# Interface chemistry of a minibinder against ribosomal protein bL28

The starting design was a 66-residue minibinder modelled with its three-stranded sheet against the target, large ribosomal subunit protein bL28.

Target sequence: MSKICQITGKKAMIGNNVSHSKRRTKRTFDLNLFNKKFYYVEQDCWISLSLCANGLRIINKKGLDAALNDAVAKGFCDWKSIKVIG

Starting design: SPEFVLIEVYNMREFDMIMDVIDEIINSGKYENVDVFIEELPPDDEEDNEEDRKFVILLILRPKPQ

Folding the sequences together gives this model.
Amino acid sequence: MSKICQITGKKAMIGNNVSHSKRRTKRTFDLNLFNKKFYYVEQDCWISLSLCANGLRIINKKGLDAALNDAVAKGFCDWKSIKVIG
Amino acid sequence: SPEFVLIEVYNMREFDMIMDVIDEIINSGKYENVDVFIEELPPDDEEDNEEDRKFVILLILRPKPQ
Repeated sequence: MSKICQITGKKAMIGNNVSHSKRRTKRTFDLNLFNKKFYYVEQDCWISLSLCANGLRIINKKGLDAALNDAVAKGFCDWKSIKVIG
Repeated sequence: SPEFVLIEVYNMREFDMIMDVIDEIINSGKYENVDVFIEELPPDDEEDNEEDRKFVILLILRPKPQ
């Protein structure tokens, strides 16, 4: 199963990336997505989202609640699938 | 804890400049790990200008342990 960005719906790219990473730089094929923790003010909890870079950009521009509501409306994630950390 | 640095670039000249800066950051030896994520985005306007390519670049910088 491919992972997807919970904000944009973009799938992780199974790429032709040449991996010659040193300890100073790391790339993996399933990490066109990354995880980031957010404080979700509207629900008074911390959540973790799987995002692409543009997903984070959208959250920064619209705010977390607006971005999540739009993504759920578009079917990119659902409220049950969002990992609550505390 | 890691630092997240989000960079928007709006043309190939800016993109090349940012890639040079990223190389300097990596070669500085200040970080244990540097993850780089790059996405090309559609243009904001409807002009078909190949020089006005838009990118989002994210750096996740993990400092060395103390």

Binder residues F4, F37, L58 and I60 gathered around target F34, while binder E8 and E39 formed salt bridges with target R57 and K10, respectively. All structures and binding effects described here were computed, not measured. Below, residues belong to the binder unless marked as the target's, and each variant was built from and compared with the best design so far.

## The sheet around target F34 and N54

The first variant, F37N+E39D+L58Y, altered three sheet residues. F37 had rested on target N32 and F34, and L58 on target F34 and L56, while E39 had engaged target K10, C52 and the N54 backbone. Predicted binding was weaker, and the binder could not be placed reliably. Lost hydrophobic packing or the shorter acid may have contributed.

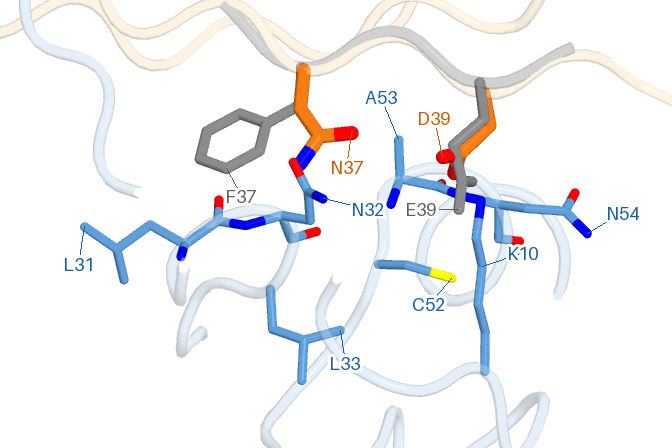
E39D and F37N are overlaid on the earlier pose near target K10, L31, N32, L33, C52, A53 and N54, with old side chains gray, new ones orange and target residues blue. The close-ups each come from a single predicted structure, whose polar contacts are dashed; the text follows the consensus of the predictions, so the two can differ.

In F4N+E39L+I60V, E39 was replaced along with F4, which had touched target F34 and K36, and I60, another neighbour of target F34. Predicted affinity decreased, with no dependable pose. Removing the charge and trimming the hydrophobic patch were both plausible causes.

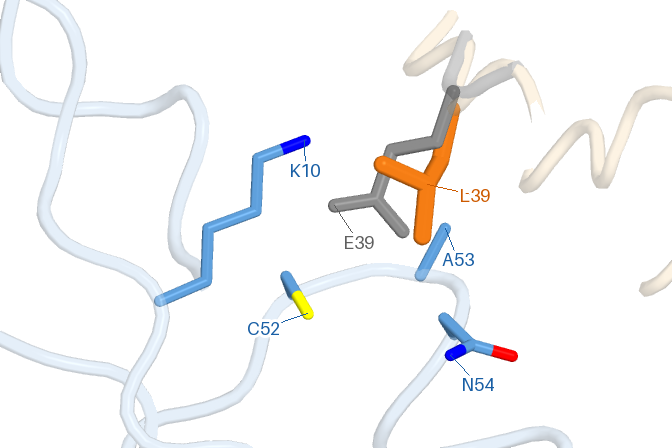
E39L is overlaid on the earlier pose beside target K10, C52, A53 and N54.

E39W changed only the glutamate that linked target K10 to the target N54 backbone. It was predicted to be harmful, and the binding arrangement became uncertain. Tryptophan cannot form the salt bridge and was probably too bulky for this polar site.

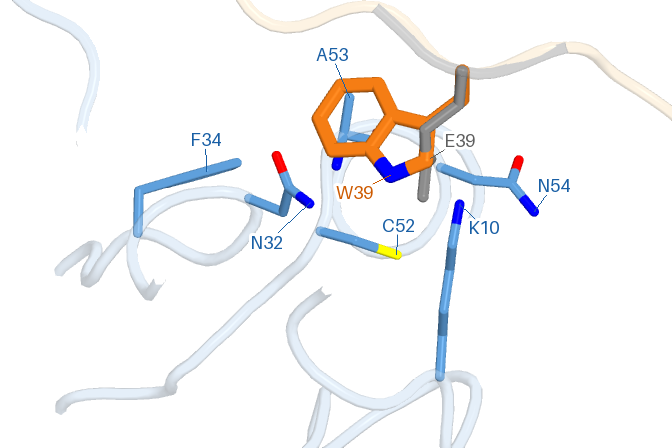
E39W is overlaid on the earlier pose among target K10, N32, F34, C52, A53 and N54.

## The first strand, adjoining loop and helix

Y10E replaced a loop tyrosine that had no stable contact with the target. Predicted binding was essentially unchanged, and the starting design was retained. E10 found no partner either, although the pose shifted and E39 traded packing on target K10 for target L31.

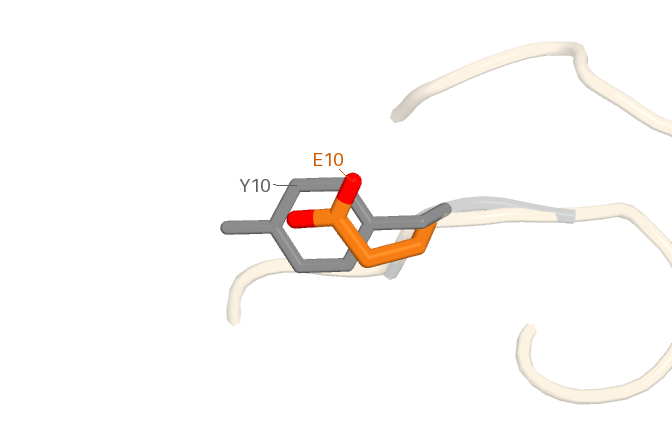
Y10E is shown with the old binder overlaid on the new pose and no target residue close enough to draw.

F4Y+E8D+I26D involved F4, which lay against target F34 and K36, E8, which paired with target R57, and I26, which grazed target T25. Predicted affinity increased greatly, making this the best design so far. Y4 packed against target K36 and L56, D8 kept the salt bridge, and D26 met target H20. In the shifted pose, F15 reached target F29, while M19 and D20 engaged target R24. Bringing the helix into the interface may have helped, but no single replacement could be credited.

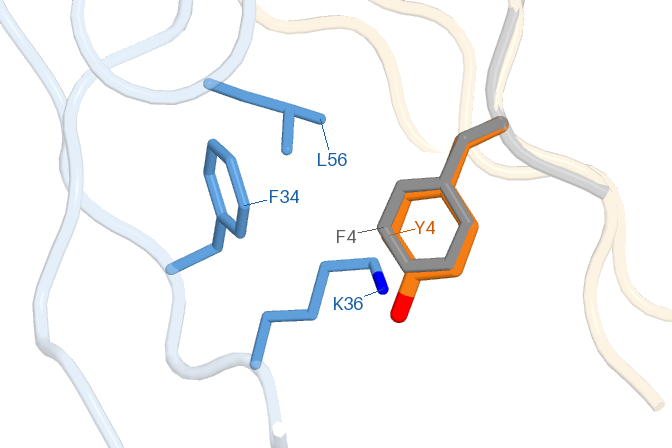
F4Y is shown by target F34, K36 and L56, with the old binder overlaid on the new pose.

Y10E was then made in this new background, where Y10 still lacked a steady partner. This time predicted binding was weaker. E10 made no lasting contact, but the binder moved and lost the helix contacts with target F29 and R24, suggesting an indirect cost.

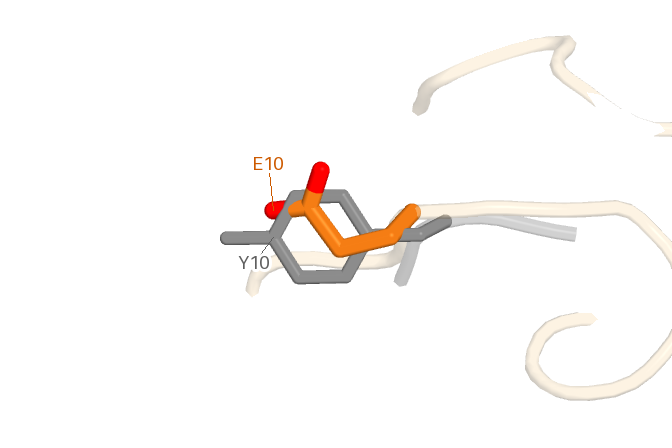
Y10E is shown with no target residue near enough to draw.

E14M replaced a helix glutamate that did not consistently touch the target. It was predicted to be very harmful. M14 gained no contact, and as the pose shifted, M19, D20 and D23 all parted from target R24. Contacts at position 14 itself did not explain the result.

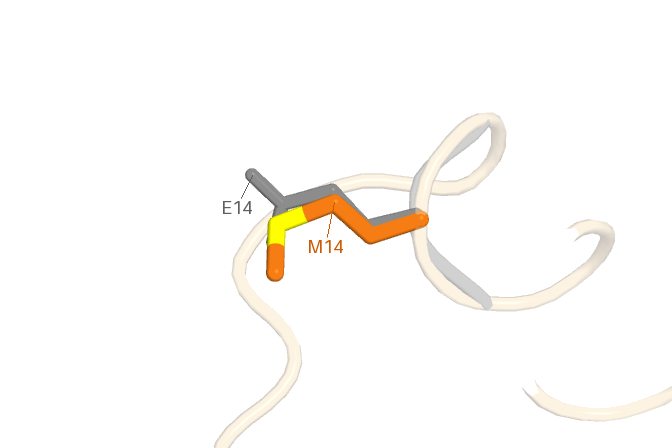
E14M is shown with the old binder overlaid on the new pose and no target residue within drawing range.

## The hydrophobic face of the sheet

Before Y4F+M12Q+F37N, Y4 had contacted target K36 and L56, M12 had brushed target R27, and F37 had covered target N32 and F34. The combination decreased predicted affinity. F4 added target F34, but Q12 had no stable partner, N37 only skimmed the surface, and helix contacts with target H20 and R24 were lost. Thinner packing at position 37 was one possible cause.

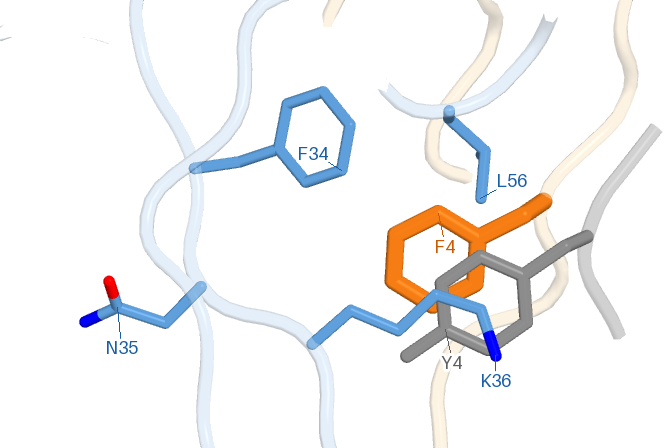
Y4F is shown beside target F34, N35, K36 and L56.

F37M exchanged the ring lying on target N32 and F34 for a flexible hydrophobic chain. It was predicted to be harmless but offered no gain, and was not kept. M37 held both contacts and added target L33, although M19 and D20 left target R24. An aromatic ring appeared unnecessary here as long as the packing remained.

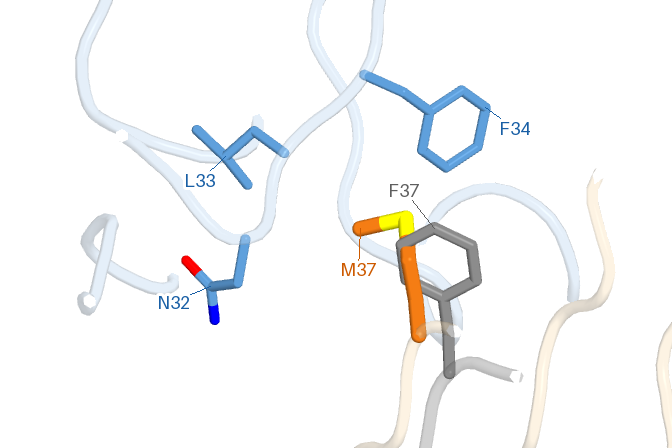
F37M is shown with target N32, L33 and F34.

L58E put an acid where leucine had nestled against target F34 and L56. Predicted binding was much weaker, and no reliable pose emerged. Burying a charge against these nonpolar side chains was probably too costly.

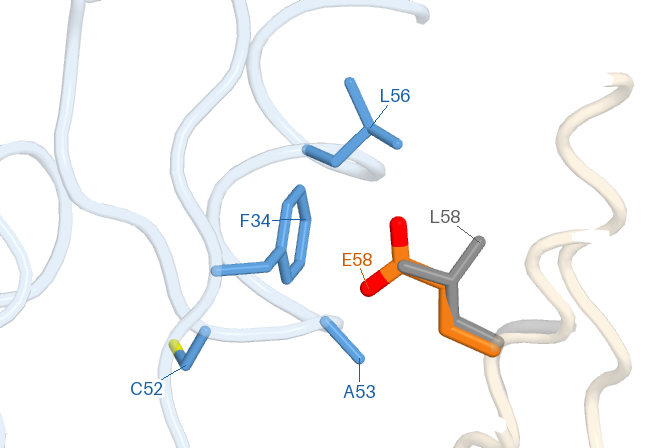
L58E is overlaid on the earlier pose near target F34, C52, A53 and L56.

## The helix beside target H20

I22L changed the branching of a side chain that leaned on target H20. Predicted affinity decreased. L22 made no steady contact, and the helix settled differently: M12 took over from M19 and D23 at target H20, D26 paired with target R27, and F15 moved from target F29 to target V18. The shape of isoleucine may have helped seat the helix.

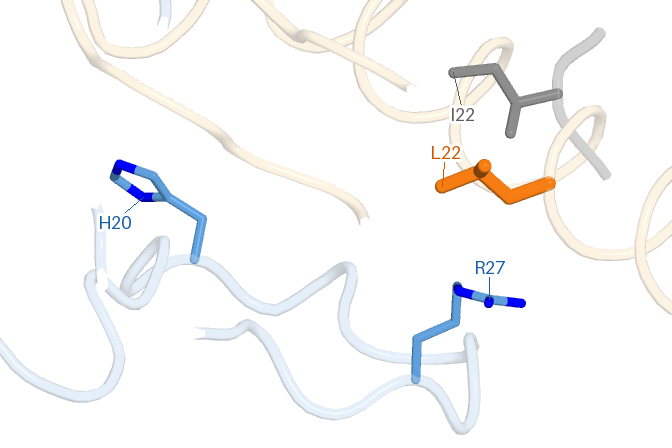
I22L is shown near target H20 and R27.

D26K reversed the charge of another residue touching target H20. Predicted binding was much stronger, and this variant became the best design so far. Binder K26 had no stable partner, E50 gained contact with target K26, and M19 and D20 released target R24, with M19 also leaving target H20. These contacts did not readily explain so large a gain.

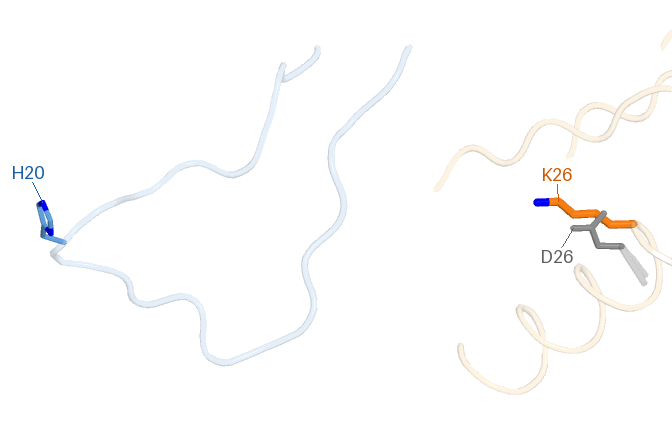
D26K is shown beside target H20.

## The second strand and the patch around target F29

E39Q substituted an amide for the acid, which by now paired with target K10, packed against target L31, C52 and N54, and hydrogen-bonded to the backbone of target A53 and N54. Predicted affinity decreased sharply, leaving no trustworthy pose. Because glutamine is nearly the same size, the charged carboxylate seemed to be what mattered.

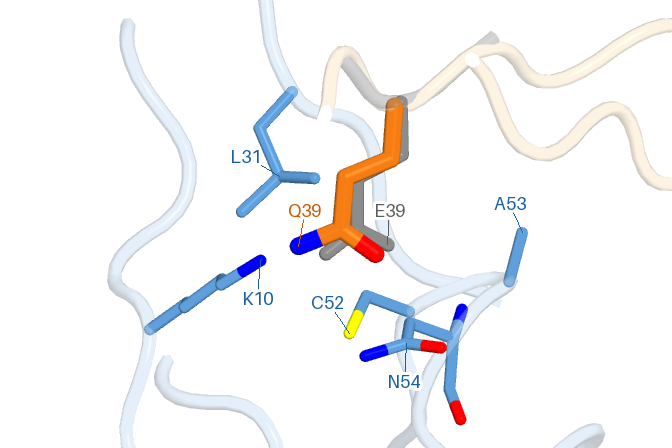
E39Q is overlaid on the earlier pose among target K10, L31, C52, A53 and N54.

D16I+E40D+F55W altered D16, salt-bridged to target R27, E40, in slight contact with target K10, and F55, which rested on target F29. Together they were predicted to be very harmful. None of the new residues held a contact, F15 and I38 also left target F29, and the shifted pose brought R53 near the like-charged target R57. A new salt bridge from D48 to target K61 apparently could not compensate.

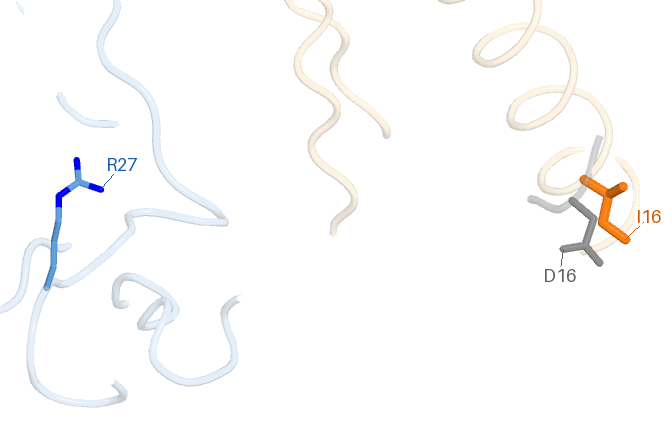
D16I is shown next to target R27.

In Y4F+F37Q+P43D, the original Y4 had touched target F34, K36 and L56, F37 had touched target N32 and F34, and P43 had no regular partner. Predicted binding was far weaker. F4 preserved the tyrosine's contacts, but Q37 scarcely reached target N32, D43 stayed unengaged, and K54 approached target R57. Lost packing at position 37 and charge repulsion were possible reasons, though neither was isolated.

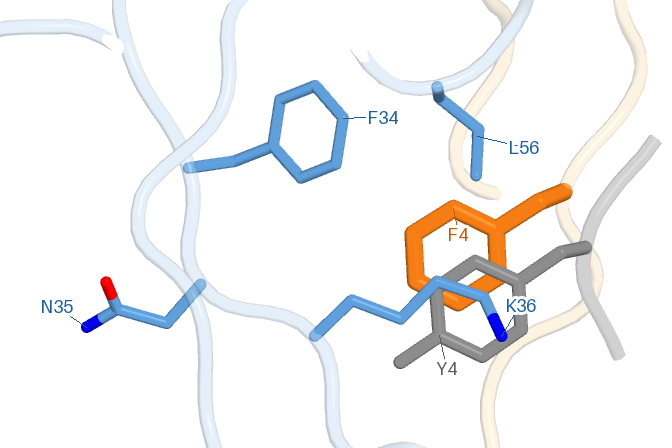
Y4F is shown against target F34, N35, K36 and L56.

F15L shrank the helix residue that sat on target F29. A large decrease in predicted affinity followed. L15 only grazed target H20 and F29, E50 lost target K26, and K54 neared target R57. Leucine probably lacked the reach and flat surface of the ring.

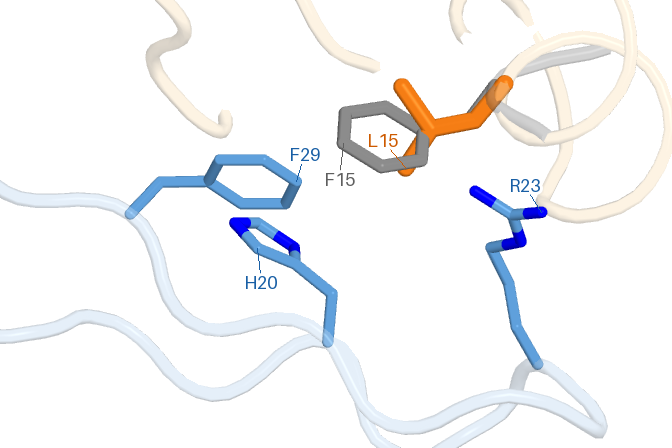
F15L is shown by target H20, R23 and F29, with the old binder overlaid on the new pose.

E39L, now on its own, replaced the glutamate held by target K10 and the backbone of target A53 and N54. It was predicted to be highly harmful, and the binder's position was unresolved. Leucine can make neither the salt bridge nor the hydrogen bonds, which likely accounted for the loss.

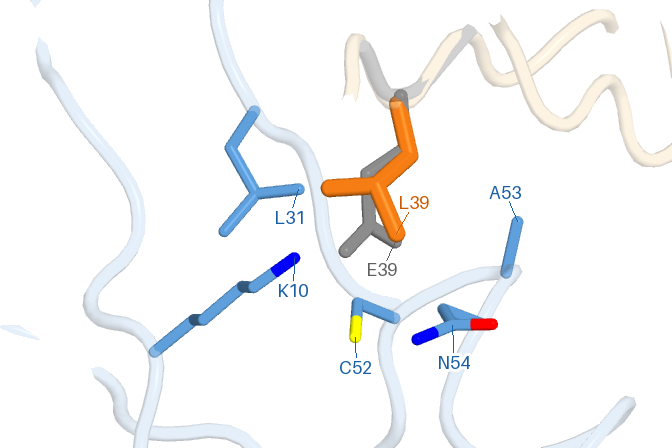
E39L is overlaid on the earlier pose near target K10, L31, C52, A53 and N54.

## The whole interface

The best design overall carried F4Y+E8D+I26K, with a confidently modelled interface and much stronger predicted binding than the start.

Final design: SPEYVLIDVYNMREFDMIMDVIDEIKNSGKYENVDVFIEELPPDDEEDNEEDRKFVILLILRPKPQ

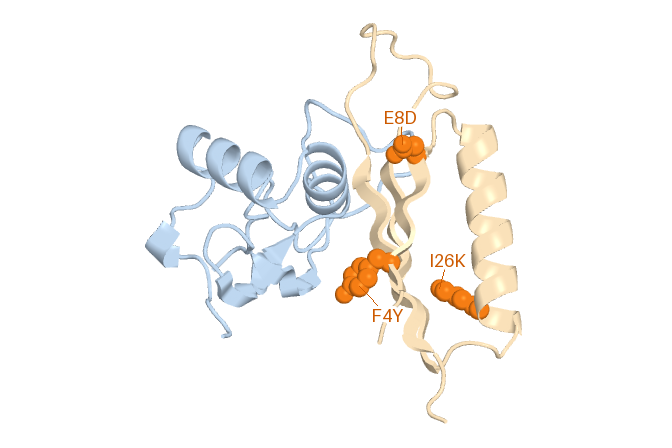
The final complex is shown with the target pale blue, the binder pale orange and the side chains that differ from the start as orange spheres.

The predictions favored glutamate at position 39, facing target K10 and the backbone of target A53 and N54; every variant that replaced it did worse. Around target F34 and L56, they favored a largely hydrophobic sheet face of Y4, L58, I60 and phenylalanine or methionine at 37. A second patch covered target F29 with F15, I38 and F55, and the ring at 15 was preferred over leucine. At the edges, acidic D8 and D16 met target R57 and R27, while lysine outperformed aspartate at 26 without a steady contact.

The predictions argued against an acid at 58 and, less certainly, amide side chains at 37 or positive charges near target R57. They also disfavored I22L, E14M and, once the helix was engaged, Y10E, so neither a conservative replacement nor a position without contacts could be assumed safe.